# Shaping a nanobody against an Actinomycetes monooxygenase

The starting design is a nanobody that lies across a largely helical face of its target, an antibiotic biosynthesis monooxygenase from Actinomycetes, or possibly one domain of it. All structures and binding outcomes here are computational predictions, and none has been measured.

Target sequence: MYEEVTMTGDAAAPGSAHALINRLTTKPGQRGRVVEILIESGRRFDDNPACLLYLVTEAADDPDVIWVTDLWTSRQEHQTALADPALRPYIEQAMPLLVGMPEQIPVRPVGGKTPLAGM

Starting nanobody: QVQLQESGGGLVQAGGSLRLSCAASGSISSSDIMGWYRQAPGKEREFVAAISSSGSTNYADSVKGRFTISRDNAKNTVYLQMNSLKPEDTAVYYCAVLRLEEGSKGYWGQGTQVTVSS

Backbone model:
């Protein structure tokens, strides 16, 4: 008999997978530059095993919109990665090129063809 | 959640000055980036200024040399000193906070009207 008596079904425990979808709207003509900044800043995640996906995409039907999809092994690991001061210069370069702050869509990963084990 | 309260807007003659304030309440970190956007009637919202937790500042070209952003971390407050105001500075000014701990989630105030008469 395993001692895996269920804790509450609370998914807030450390180690829960964490996903984000961010929508960025740029000034006209600036999407390409913001994409470059996002890709360059994302190289900070290249050797981080907690970052399972960092995908920068351009909206096909709106030349001023970027979607960034992230997948992390946990919220805590994501927060730690974003606390890296090396990211600040990239954020500072991007903000003047945007027409507002990023809009974040709350999502919860549930499954599919994914790097998450057991999903 | 972050709640933002702007103050200091109003009517001013061209060449005059105003100082905007924005107090953030709720859970705010010194690592958050604070700033201002503005929206004139019929125009898209545009960046004005931002200040990082380290004190680095960034300004739109249209306001450089005239506007100064600062922050008081003890009071969770960001300020925008606006000098040499021009009629084209007329807009609703929105306080903004970027919360890095929430995956770069943005927050806005309700806005404060600045009107610069010629």
């Amino acid at each position: 008999m395993y001692e895996e008596v269920t804790m509450t079904g609370d998914a807030a425990a450390p180690g829960s997978a964490h996903a984000l979808i961010n929508r960025l709207t740029t000034k006209p003509g600036q999407r390409g530059r913001v994409v470059e900044i996002l890709i360059e800043s994302g190289r900070r995640f290249d050797d981080n095993p907690a970052c399972l996906l960092y995908l920068v995409t351009e909206a096909a039907d709106d030349p001023d919109v970027i979607w960034v999809t992230d997948l992390w092994t946990s919220r805590q690991e994501h927060q730690t990665a974003l606390a890296d001061p090396a990211l600040r210069p990239y954020i500072e370069q991007a903000m003047p090129l945007l027409v507002g702050m990023p809009e974040q869509i709350p999502v919860r990963p549930v499954g599919g063809k994914t790097p998450l084990a057991g999903m | 959640q972050v709640q933002l309260q702007e103050s200091g807007g109003g009517l001013v003659q061209a060449g005059g000055s105003l100082r905007l304030s924005c107090a953030a309440s709720g859970s705010i970190s010194s690592s958050d980036i604070m700033g201002w956007y503005r929206q004139a009637p019929g125009k898209e919202r545009e960046f004005v200024a931002a200040i990082s937790s380290s004190g680095s500042t960034n300004y739109a070209d249209s306001v450089k040399g005239r506007f100064t952003i600062s922050r008081d971390n003890a009071k969770n407050t960001v300020y925008l000193q606006m000098n040499s105001l021009k009629p084209e500075d007329t807009a609703v000014y929105y306080c903004a906070v970027l919360r890095l701990e929430e995956g770069s989630k943005g927050y806005w105030g309700q806005g404060t009207q600045v009107t610069v008469s010629s």

Residues are numbered sequentially along each chain, not by an antibody scheme. The binder's framework residues Y37, F47 and W108 cover the target's stretch from M95 to M101. Binding loops CDR1 and CDR2 meet the target helix carrying R88, I91, E92 and M95, while the CDR3 backbone hydrogen-bonds to target N22, Q79 and Q104.

Every swap is in the binder. Each variant is built from and compared with the incumbent, the best design so far.

## L98F and G103A

What happens when CDR3 takes on both L98F and G103A? The variant comes out far behind in the prediction. L98 originally rests against target M101 and P102, and the G103 backbone bonds to target N22 and Q104. The variant cannot be placed reliably. Either enlargement might crowd the loop, but their effects cannot be separated.

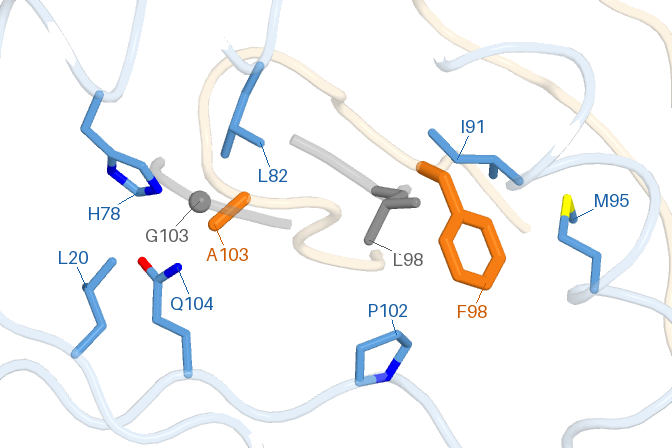
L98F and G103A near target H78, M95, P102 and Q104, with old side chains gray, new ones orange and target residues blue. Each close-up shows one of several predicted models, with close polar atoms joined by dashes; only those that persist from model to model count as bonds in the text.

## S30D, S52Y and S104L

How do S30D in CDR1, S52Y in CDR2 and S104L in CDR3 fare together? They come out ahead in the prediction and form the new incumbent. Both S52 and S104 only graze the target, whereas Y52 lies against target E92 and M95, and L104 against target L82. Binder L100 also settles onto target L82 and A83, although binder I33 and A50 lose their packing. Position 30 makes no lasting contact either way, so the added nonpolar coverage is the likelier explanation.

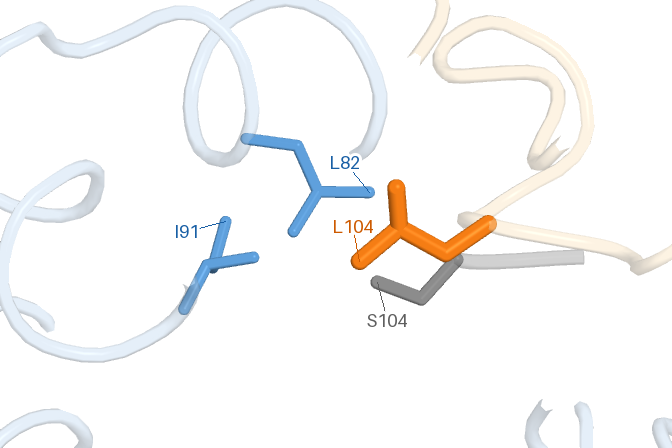
S104L beside target L82 and I91.

## Y52S, S53T and L104F

What about Y52S and S53T in CDR2, with L104F in CDR3? The prediction puts this variant behind. F104 reaches beyond target L82 to I91 and P102, but S52 gives up the tyrosine's packing and T53 loses a faint touch on target R88. Binder L100 leaves target L82 and A83, and binder E101 loses its bond to target Q79. These losses may outweigh the ring's wider reach.

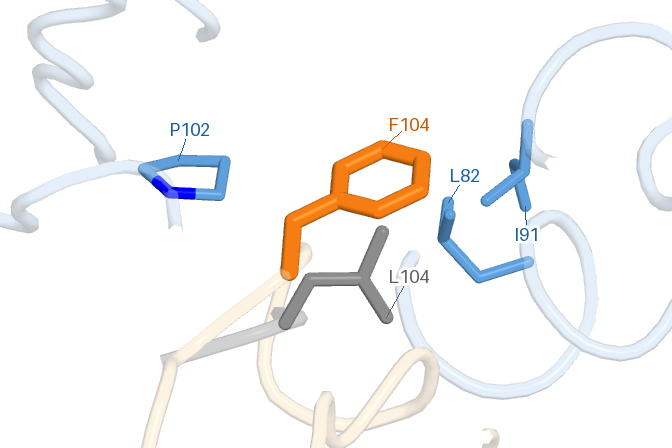
L104F with target L82, I91 and P102.

## L100M

Does L100M in CDR3 make a difference? It comes out about level in the prediction, and the incumbent stays. Leucine sits against target L82 and A83, while the flexible methionine only brushes L82 and I91. That particular leucine contact seems dispensable.

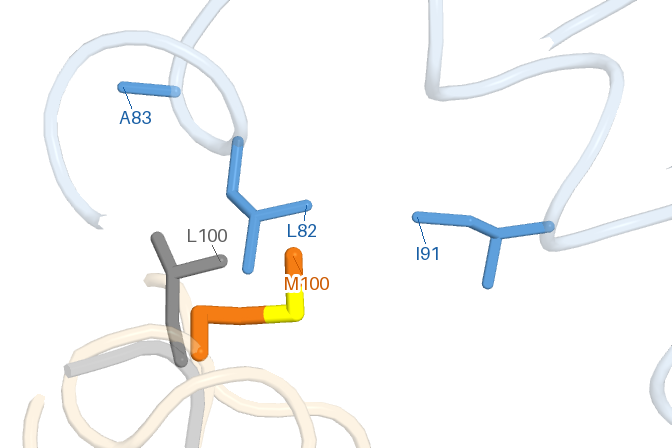
L100M near target L82, A83 and I91.

## I33L, E101Y and G103V

Where does I33L in CDR1 lead alongside E101Y and G103V in CDR3? The variant falls far behind in the prediction. In the incumbent, I33 skims target I91, E101 bonds through its backbone to target R75 and Q79, and G103 does so to target Q104. No dependable binding arrangement emerges for the variant. Branched valine may restrict a backbone shape that glycine allows, though any of the swaps could contribute.

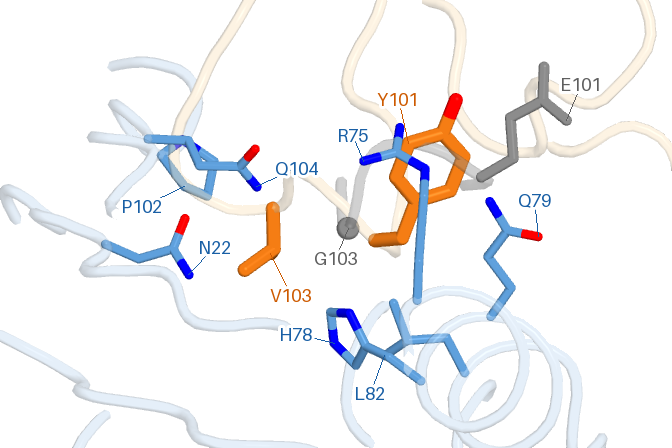
E101Y and G103V laid onto the earlier design's pose, near target R75, H78, Q79 and Q104.

## Y52P, L100S and Y107F

What follows from Y52P in CDR2 with L100S and Y107F in CDR3? The set comes out behind in the prediction. P52 keeps contact with target E92 but loses M95, small polar S100 only grazes target L82 and A83, and binder E101 loses its bond to target Q79. F107, like the tyrosine, hardly meets target M101. Thinner coverage of the helices is a plausible cause.

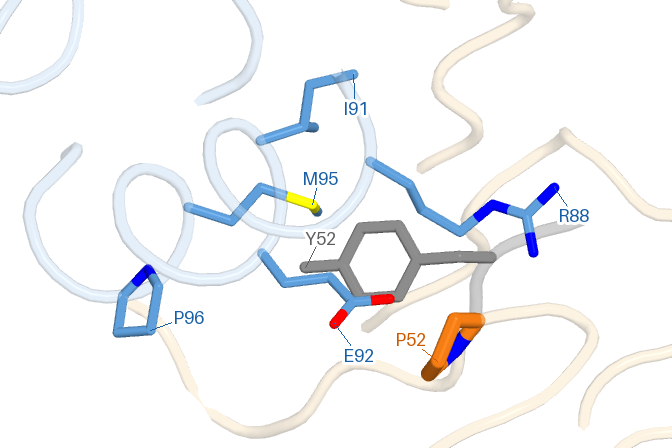
Y52P near target I91, E92 and M95.

## E102D

What does shortening a CDR3 acid with E102D do? The prediction is essentially unchanged, so the swap is not kept. A backbone bond to target Q104 gives way to a salt bridge with target R75, apparently an even trade.

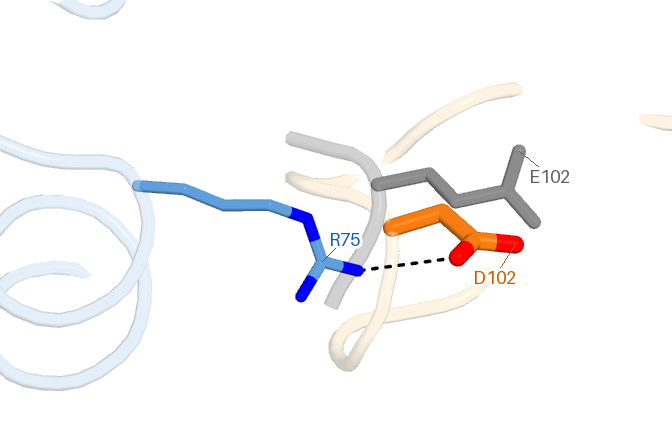
E102D beside target R75.

## Y52I and Y107D

How does the pair Y52I and Y107D perform? It lands far behind in the prediction. I52 contacts target I91 as well as E92 and M95, while D107 loses the light touch on target M101. The nanobody repositions: its D30 pairs with target R88, but its Y37 leaves target V99 and G100, and its F47 leaves target P96. The new contacts may not compensate for unseating the framework.

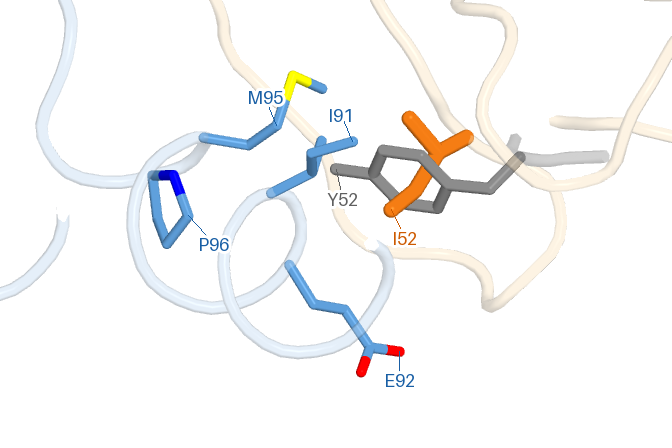
Y52I with target I91, E92, M95 and P96.

## L100W

What does the larger side chain of L100W bring? This swap alone comes out far behind in the prediction. Tryptophan meets target L82 and A83 just as leucine does, and binder N58 gains a bond to the backbone of target E92. The contacts do not explain the drop.

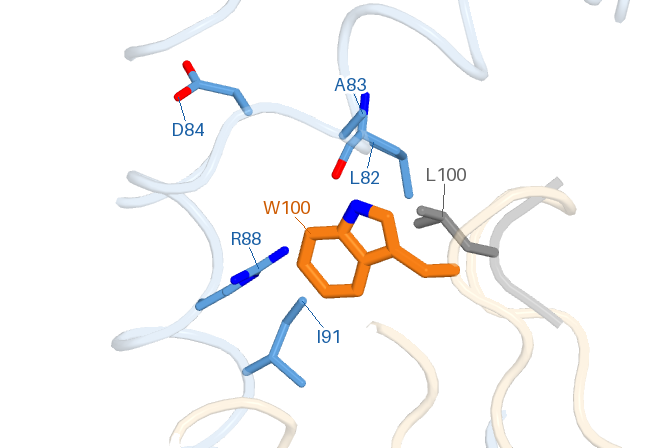
L100W near target L82, A83, R88 and I91.

## Y52H, L100P and L104F

How do Y52H, L100P and L104F work together? The variant trails the incumbent in the prediction. H52 holds target E92 without M95, P100 has little contact with target L82, and F104 adds target I91. Binder E101 again loses its bond to target Q79. Proline may constrain CDR3 awkwardly, but that bond also disappears in variants without it.

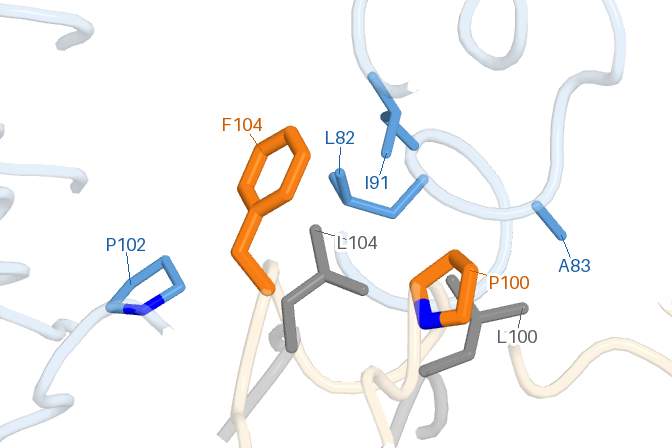
L104F and L100P near target L82, A83, I91 and P102.

## G106S

What comes of G106S, late in CDR3? The prediction places it far behind. Glycine lightly touches target M101 and P102, serine makes no persistent contact, and binder L100 comes away from target L82 and A83. An effect at that distance suggests that G106 helps set the loop's shape.

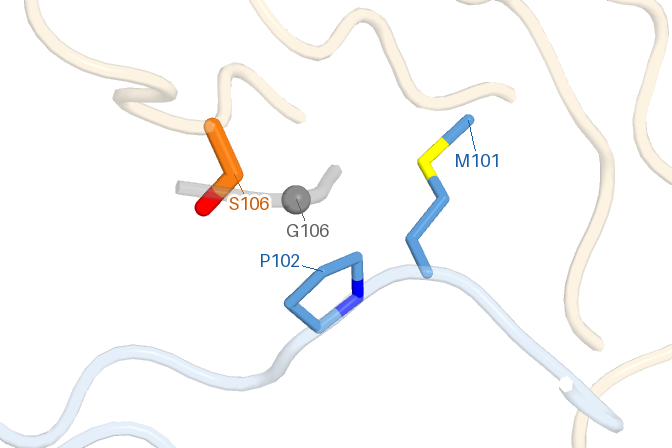
G106S beside target M101 and P102.

## Y52S and G103L

What is the result of pairing Y52S with G103L? The pair comes out far behind in the prediction. S52 hydrogen-bonds to target E92 and still meets M95. L103 reaches target H18 and L20, but the backbone bond to target Q104 is gone. Binder Y37, L100 and W108 also lose contacts, so accommodating the leucine may disturb the wider interface.

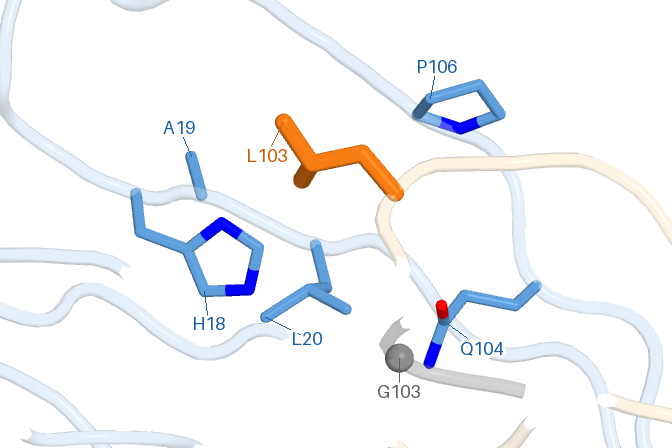
G103L near target H18, L20 and Q104, with the old binder laid onto the new pose.

## L100Y and G103N

How does CDR3 respond to L100Y and G103N? This variant moves ahead in the prediction and becomes the incumbent. Y100 retains contact with target L82, though not A83. N103 keeps the backbone bond to target Q104, adds hydrogen bonds to target H78 and the R75 backbone, and nestles against H78 and Q79. A small amide plausibly suits these polar neighbors, although neither swap is tested alone.

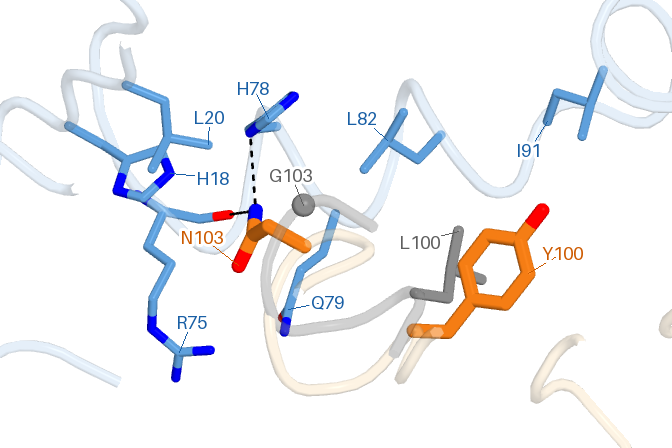
G103N and L100Y near target R75, H78, Q79 and L82.

## Y52S, N103G and L104G

What happens with the smaller residues of Y52S, N103G and L104G? They finish far behind in the prediction. S52 trades the ring's packing for a bond to target E92, G103 keeps only the backbone bond to target Q104, and G104 loses target L82. The binder sits differently, probably because several supports vanish at once.

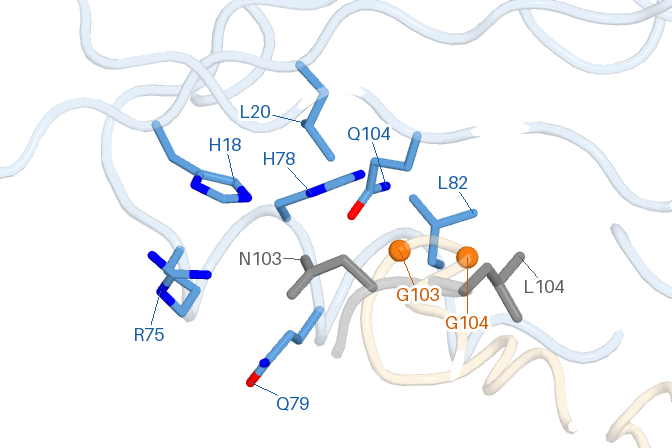
N103G and L104G near target H78, Q79, L82 and Q104.

## A96I

What does A96I do at the base of CDR3? It comes out far behind in the prediction. Both side chains contact target M101, and binder I33 and S53 even gain contacts. These changes leave the result unexplained, though the branched side chain may fit poorly here.

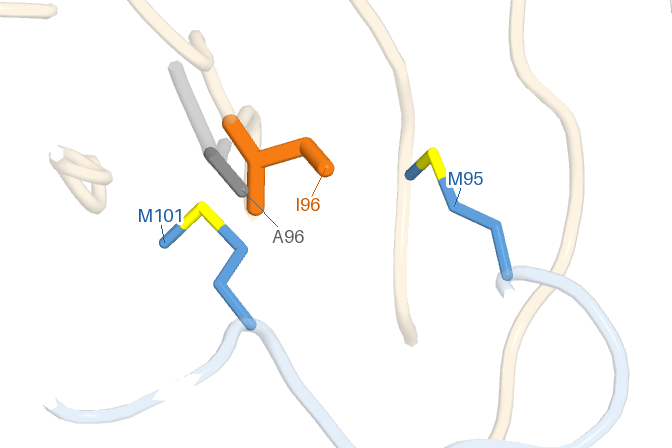
A96I with target M95 and M101.

## S54A

What does removing a CDR2 hydroxyl with S54A change? The variant comes out ahead in the prediction and takes over as incumbent. Serine's hydrogen bond to target E92 is replaced by alanine resting against target R88. Binder Y52 gains target I91, binder N58 bonds to the E92 backbone while leaving target P96, and binder Y100 gains a backbone bond to target Q79. The methyl group may suit arginine's nonpolar stem and let neighboring residues settle.

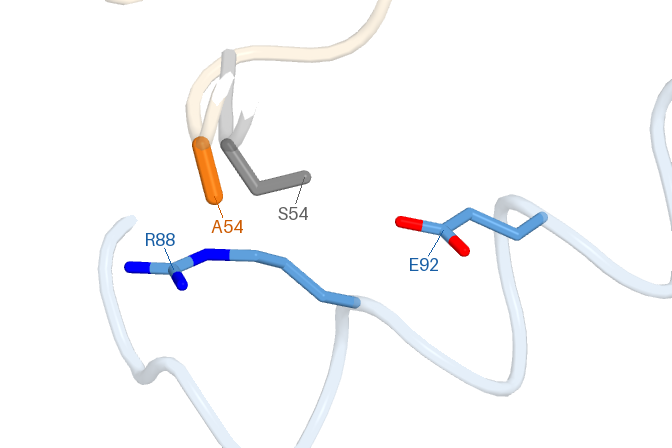
S54A near target R88 and E92.

## Y100L, E102S and N103G

How do Y100L, E102S and N103G fare in CDR3? The prediction leaves them far behind. L100 lacks tyrosine's bonds to target Q79 and its close fit against L82 and A83, while G103 loses the bonds to target R75 and H78. Position 102 makes little contact either way. Binder Y52 and A54 also lose packing, suggesting that the Y100 and N103 pair helps seat CDR2 as well.

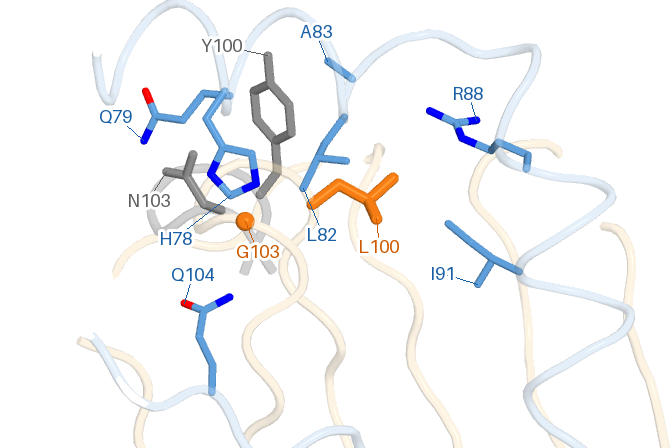
N103G and Y100L near target H78, Q79, L82 and A83.

## The resulting design

The best design carries S30D, S52Y, S54A, L100Y, G103N and S104L. It comes out far ahead of the start in the prediction, with a confidently modelled interface.

Final nanobody: QVQLQESGGGLVQAGGSLRLSCAASGSISDSDIMGWYRQAPGKEREFVAAIYSAGSTNYADSVKGRFTISRDNAKNTVYLQMNSLKPEDTAVYYCAVLRYEENLKGYWGQGTQVTVSS

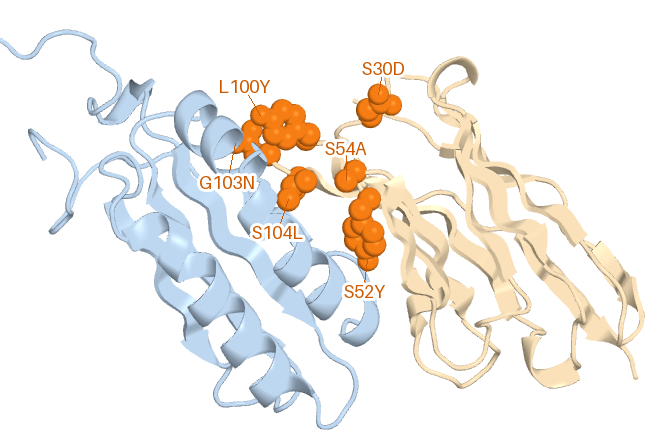
The final complex, with the target pale blue, the binder pale orange and side chains that differ from the start as orange spheres.

## What this target wants

The predictions favor a framework seated on the target's M95 to M101 stretch, through aromatic binder residues Y37, F47 and W108, with small A96 and nonpolar L98 against target M101. In CDR2, they favor tyrosine at 52 across target I91, E92 and M95, and alanine at 54 against R88, with binder S56 and N58 bonding to E92.

In CDR3, the favored combination is tyrosine at 100 and leucine at 104 around target L82, plus asparagine at 103 for target R75 and H78. Backbone bonds from binder 101 and 103 secure the loop to target R75, Q79 and Q104. Apart from A54, the favored swaps arrive in groups, so their individual credit is uncertain.

The predictions argue against I96, W100 and S106 in the binder, each tested alone. Variants with a nonpolar side chain at binder 103, or without tyrosine at 52 once it is in place, also fall behind, though always with other swaps present. Extra contacts do not ensure a better prediction, and the favored changes add them while keeping the framework seated and CDR3 bonded.